Side-chain substitutions in a minibinder directed at a HIT domain protein

The starting design was a helical minibinder of 78 residues, which lay across a largely loop-built surface of its target, a HIT domain protein from Nitrososphaeria. All structures were predicted, and every verdict on binding was computed from them rather than measured.

Target sequence: MNSINKCVFCEIVNGNIKARKIYETEHSIAILDAFPLKDGHSLIISKSHKPKIQDLSLIENRDIFDALHLLTEKIEKSMNCSSSLIGIHNGRDAGQEIPHFHIHIIPIAESNEKISIHSLFSKRDTQGSDLDEQWRKISKEIQRN

Starting binder sequence: GEEEEYRRELAALRETAPRAYELAKEEGLDEEALRVLARYGARQGPRFFRRQSDETTREILQIIKAAVALGQASFIFQ

Predicted structure:
Amino acid sequence: MNSINKCVFCEIVNGNIKARKIYETEHSIAILDAFPLKDGHSLIISKSHKPKIQDLSLIENRDIFDALHLLTEKIEKSMNCSSSLIGIHNGRDAGQEIPHFHIHIIPIAESNEKISIHSLFSKRDTQGSDLDEQWRKISKEIQRN
Amino acid sequence: GEEEEYRRELAALRETAPRAYELAKEEGLDEEALRVLARYGARQGPRFFRRQSDETTREILQIIKAAVALGQASFIFQ
């Protein structure tokens, strides 16, 4: 089947693919990344099938970035991190493999190694708890007000 | 080459995460999807899949299947 709106993130948004949802707004869902670079690596995904940040309406952008603002501290705290790398692949030439807007939130633990956007994409470190445990920790922290 | 690397990665997956391999067979992952799974397992290391429930493993496998079917599997390695 060929559909202009059919992609992995569309299937997650419409519920055809189950994902570990941690938060939802009118225009977005936030999920735990099933293929994490670090423990707690999360995604905020637009509900609409639009690839780039400038393709989103102003209302969508505000809603999504409000979610980012709220979630970043909760995700860092749940993973016992005080820092995160936040990134967007904004278009195919910038490494966007699925043409559907999403923001990465990647908690960064204190270490002797310097972490940068370049070094992060070249290695993985998922030696923490399983995805269900990460999901439980983040969900609990999000429910704290 | 790529075939030799795939065979090593698949063998490692079968050895370190036999349950994930069995679930991949049950879920009907084709050869291309198995290549993606084996490569991802190699990059995550042996403990990742062993720590996941069957339900979580099936969810990961369904994402891999969908990504392969849509020509979008490269995002898994970003």

Binder residues Tyr40, Ile60, Ile63, Ile64, Phe75 and Ile76 gathered around the target's Phe35. The binder's Glu55 and Glu59 faced the target's basic Lys18 and Arg20, while its Leu70 rested against target residues Lys6 to Val8. Each trial modified the best design so far, termed the parent.

In the first trial, calculations indicated that Q44K with F75G favored complex formation. Lys44 kept the glutamine's hydrogen bond to the target's Pro36 backbone but lost that to Thr126. Gly75 gave up packing against target Val8, Phe35, Glu97 and Ile98, while binder Phe77 reached Phe35 and binder Phe48 reached target Gly128. These mixed changes did not clearly explain the gain. Both substitutions were carried forward.

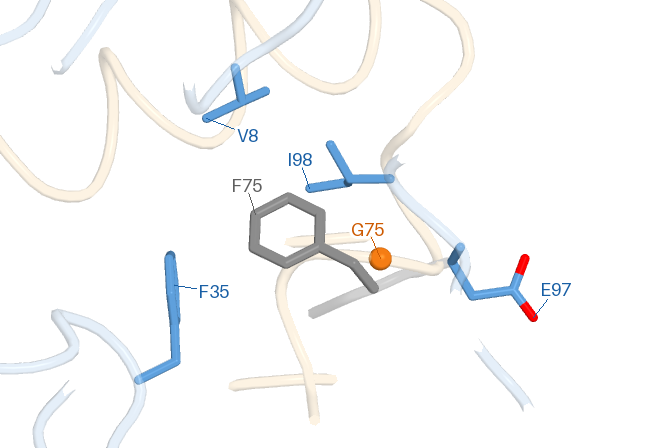
F75G near target Val8, Phe35, Glu97 and Ile98, with the old side chain gray, the new residue orange and target residues blue. Throughout, dashed lines are the polar contacts of just the one model drawn; the text follows the consensus of the predictions, so the two can differ.

Carrying K44L and E55K, the modelled complex appeared about as stable as the parent's. Leu44 exchanged the hydrogen bond to target Pro36 for contact with Phe35, and Lys55 replaced a salt bridge to target Lys18 with a close like charge. Added packing may have offset the repulsion. The parent was retained.

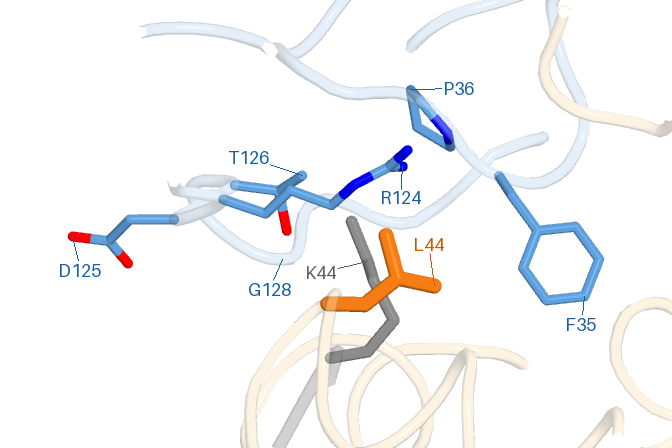
K44L with target Phe35, Pro36, Arg124 and Asp125.

Once I60Y and L70I were made, the predicted interaction was severely undermined, and the pair was discarded. Ile60 had touched the target's Phe35 and Leu131, and Leu70 its Cys7 and Val8. The variant could not be placed reliably, so no new contacts were available to explain the loss.

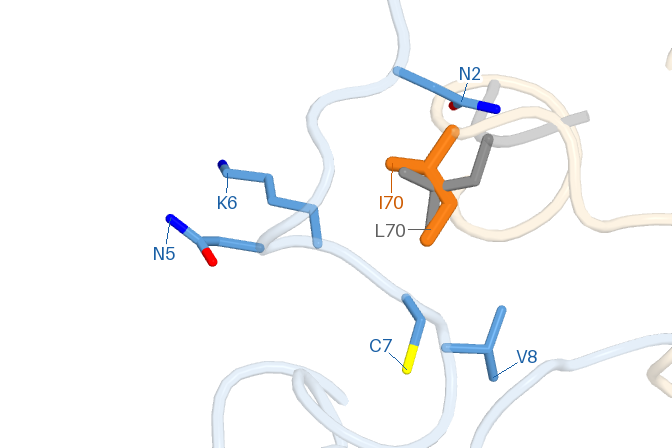
L70I with target Lys6, Cys7 and Val8.

Together, R43K, I76V and F77H were predicted to make little difference to binding and were not kept. Position 43 stayed at the fringe of the interface, and Val76 and His77 met the target's Phe35 as their predecessors had, suggesting some tolerance for smaller side chains there.

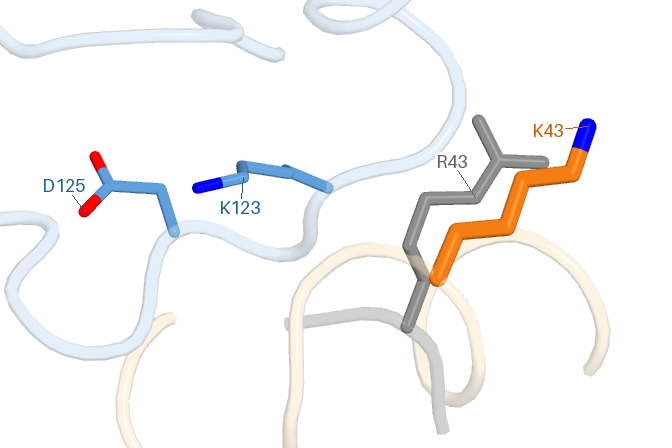
R43K with target Lys123 and Asp125.

The Y40I and E59L variant was expected to be about as able to bind as the parent, which remained in place. Ile40 still contacted target Phe35. Leu59 lost the salt bridges to target Lys18 and Arg20 but still lay against Lys18, and new contacts, including those from binder Lys44 to Phe35, may have compensated.

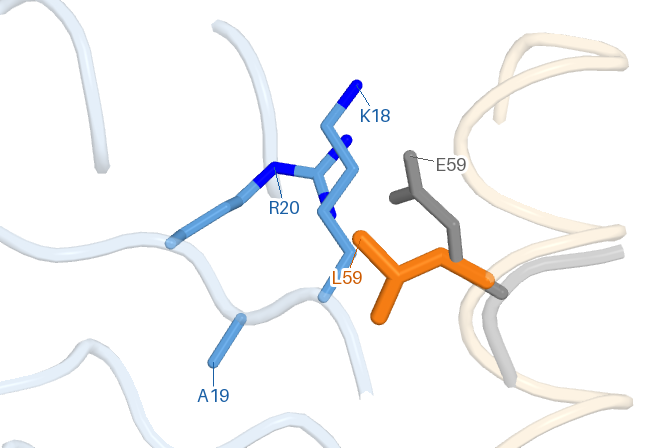
E59L with target Lys18, Ala19 and Arg20.

Edited by F48E and Q78N, the binder was predicted to bind less strongly, and neither change was adopted. Phe48 had covered target Gly128 and Leu131, whereas glutamate found no lasting partner. Asn78 engaged more closely than glutamine had, hydrogen bonding to target His104 and the Phe35 backbone, but this apparently did not repay the lost hydrophobic contact.

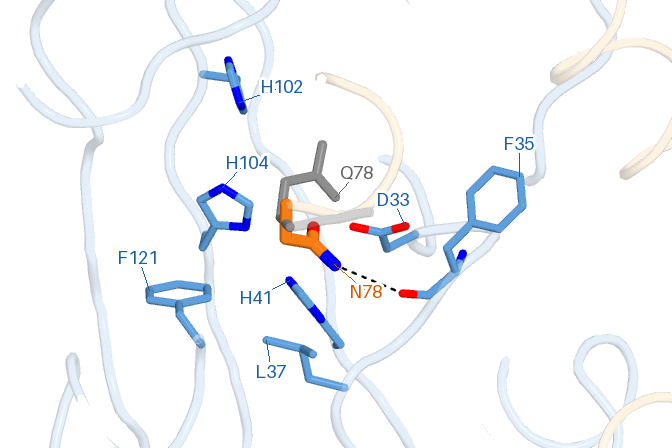
Q78N with target Phe35, Leu37, His41, His104 and Phe121.

Calculations indicated that Y40F, R43I and L70E together strongly disfavored complex formation, so the parent stood. No dependable binding arrangement emerged. A carboxylate may have been costly where leucine had met target Cys7 and Val8, but its effect could not be separated from the other changes.

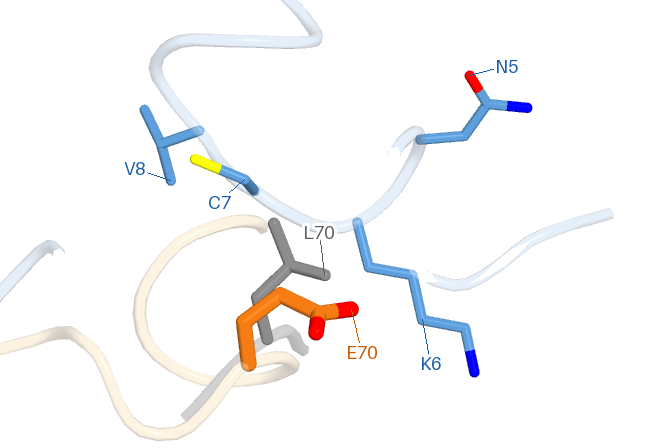
L70E with target Asn5, Lys6, Cys7 and Val8.

With I60A and L70F, the modelled complex appeared more stable, and this variant became the parent. Ala60 kept contact with target Phe35 but no longer reached Leu131. Phe70 extended the leucine's coverage of target Cys7 and Val8 to Lys6 and Glu11, and binder Tyr40 gained a hydrogen bond to the target's Pro36 backbone. The broader ring was a plausible contributor, though it was not tested alone.

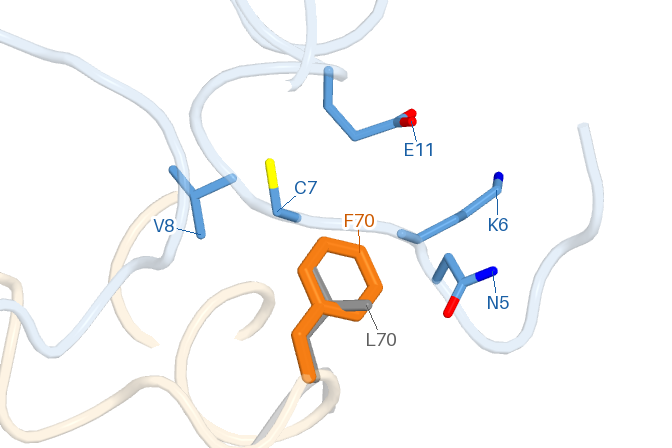
L70F with target Lys6, Cys7, Val8 and Glu11.

After E59F, A60G and S74E were introduced, the computed interaction was greatly weakened, and the set was rejected. Phe59 touched target Lys18 and Arg20 without the former salt bridges, Gly60 hardly reached target Phe35, and Glu74 lost the serine's hydrogen bond to target Glu97. Glycine within a helix and an acid beside an acid may both have added to the cost.

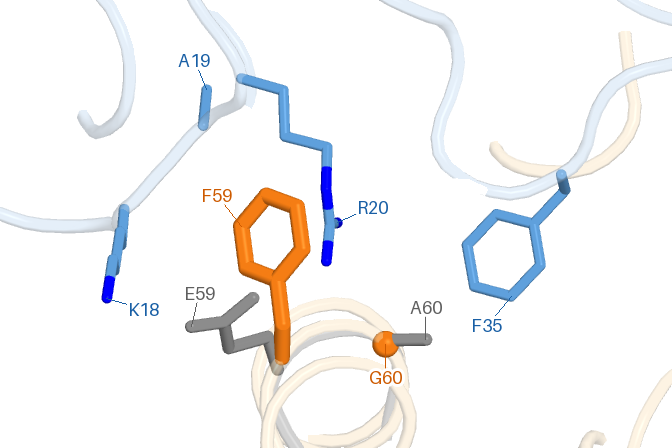
E59F and A60G with target Lys18, Ala19, Arg20 and Phe35.

E59S alone was predicted to make the design bind worse and was dropped. Serine lost the salt bridges to target Lys18 and Arg20 and only grazed Lys18. Because leucine had been tolerated here alongside Y40I, the loss probably reflected side-chain reach as well as charge.

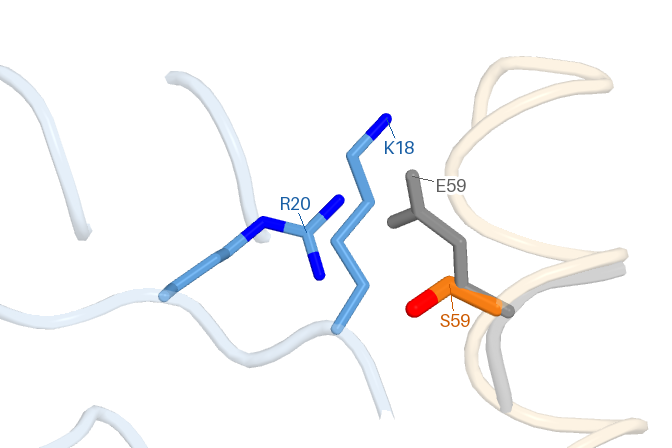
E59S with target Lys18 and Arg20.

The K44D, A66I and I76L variant was expected to be less able to bind and was set aside. In this parent, Lys44 had bonded to the target's Pro36 backbone and formed a salt bridge with Asp125; aspartate lost both and leaned on target Arg124. Ile66 reached target Ile17 and Leu76 still met Phe35, but the binder's Tyr40 and Thr56 each lost a hydrogen bond. The polar losses offered a likely explanation.

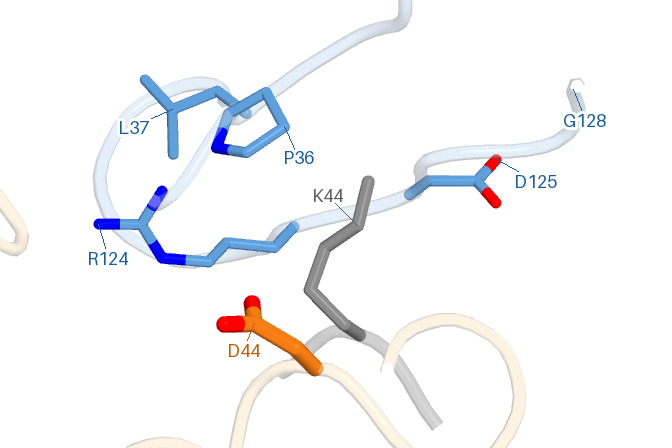
K44D with target Pro36, Arg124 and Asp125.

When edited by A60M, the binder was predicted to bind more strongly, and the substitution was kept. Alanine had touched only target Phe35, whereas methionine spanned Phe35 and Leu131. Its long, flexible side chain presumably filled the nonpolar space between them while suiting the helix.

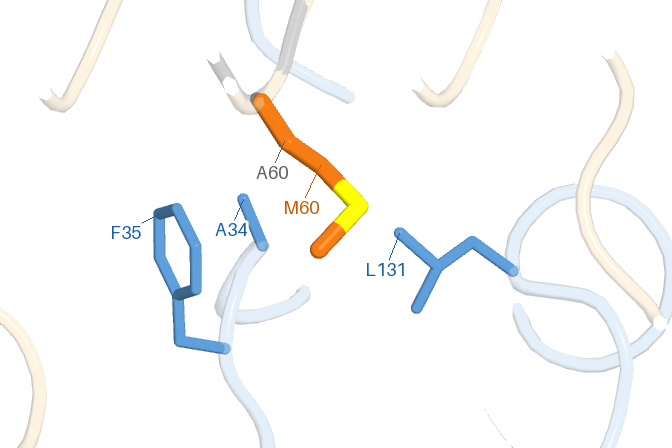
A60M with target Ala34, Phe35 and Leu131.

Calculations indicated that A66V, S74R and G75F jointly favored complex formation, and all three entered the parent. Val66 settled against target Ile17, which alanine had scarcely reached. Arg74 replaced a hydrogen bond to target Glu97 with a salt bridge, and the restored Phe75 contacted target Val8, Phe9 and Ile98. None could be credited individually, particularly as Phe75 had been removed in an earlier improvement.

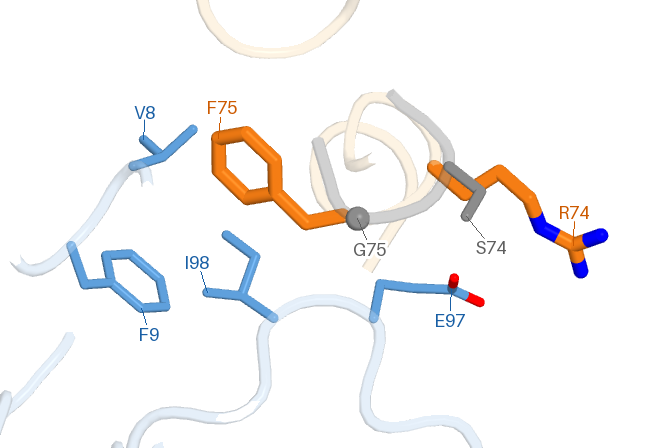
G75F and S74R with target Val8, Phe9, Glu97 and Ile98.

Carrying T56D and M60P, the modelled complex appeared far less stable, and the parent was retained. Thr56 had hydrogen bonded to target Arg20 and Asp132; aspartate paired with Arg20 but brought negative charge close to Asp130 and Asp132. Pro60 lost contact with target Leu131 and, lacking a backbone amide hydrogen, may have disturbed its helix.

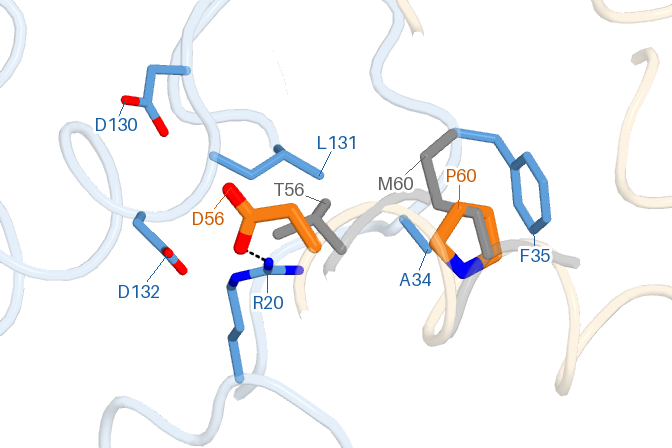
T56D and M60P with target Arg20, Phe35, Asp130, Leu131 and Asp132.

Once F77W was made, the predicted interaction was undermined, so phenylalanine stayed. Phe77 had only brushed target Leu37 and Phe121, and tryptophan held no consistent contact. Binder Phe75 and Gln78 lost their respective contacts with target Phe9 and His89, suggesting that the larger ring displaced its neighbors.

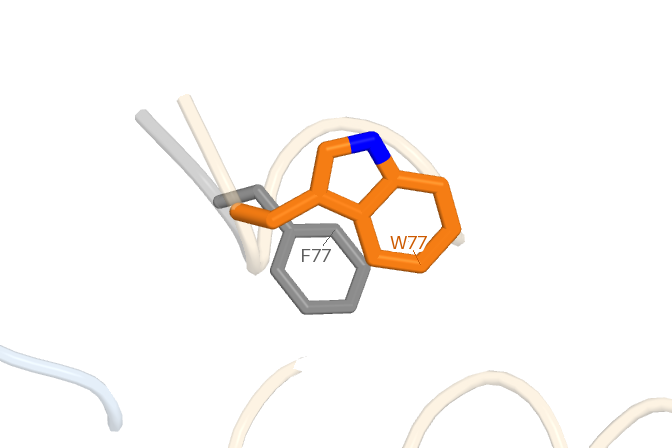
F77W, with no target residue near enough to be drawn.

E59L with F70H was predicted to make the design bind worse and was not adopted. Leu59 gave up its salt bridges and shifted from target Lys18 toward Ala19 and Arg20. His70 hydrogen bonded to target Glu11 and the Lys6 backbone but lost the phenylalanine's contact with Val8. The salt bridge from binder Glu55 to Lys18 also disappeared. Either substitution could have been responsible.

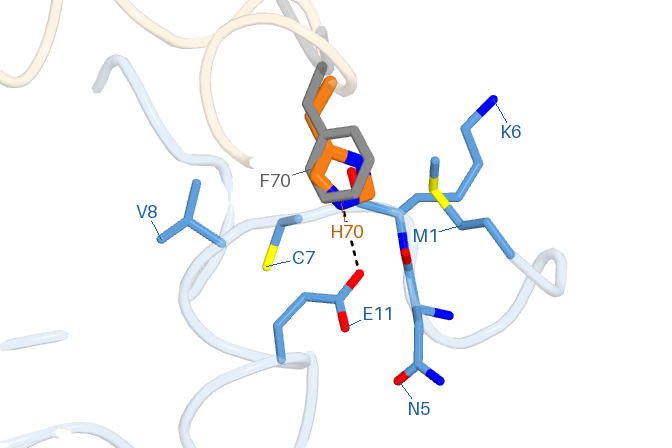
F70H with target Lys6, Cys7, Val8 and Glu11.

The best design was therefore that of the thirteenth trial, differing from the start by Q44K, I60M, A66V, L70F and S74R. Its interface was modelled with confidence, and it was predicted to bind far better than the starting design.

Final binder sequence: GEEEEYRRELAALRETAPRAYELAKEEGLDEEALRVLARYGARKGPRFFRRQSDETTREMLQIIKVAVAFGQARFIFQ

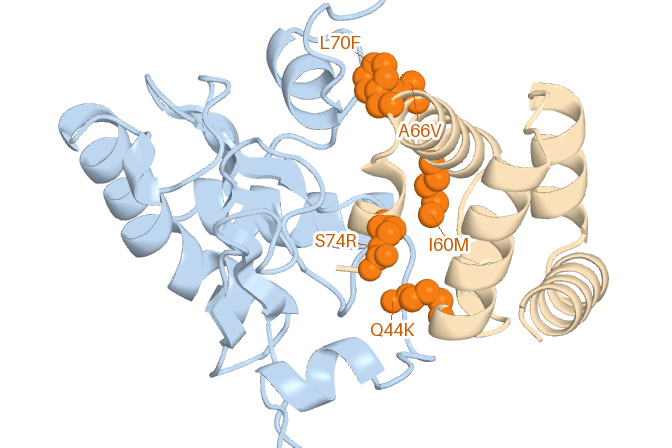
The whole final complex, with the target pale blue, the binder pale orange and side chains that differ from the start as orange spheres.

Overall, the predictions favored a hydrophobic center around the target's Phe35, supplied by binder Tyr40, Met60, Ile63, Ile64 and Ile76. The clearest evidence was at position 60, where methionine also reached target Leu131 and outperformed alanine. The favored design placed aromatic rings at position 48, against Leu131, and at 70 and 75, around target Val8, with Val66 on target Ile17. At the edges it matched charges: binder Glu55 and Glu59 faced the target's Lys18 and Arg20, Lys44 its Asp125, and Arg74 its Glu97, while neutral Thr56 bridged the target's Arg20 and Asp132. Most of these preferences rested on combined substitutions or on contacts alone.

The predictions argued directly against shortening binder position 59 to serine or enlarging 77 to tryptophan. With less certainty, since other changes accompanied them, they disfavored acidic side chains at 44, 48, 56, 70 and 74, and glycine, proline or tyrosine at 60.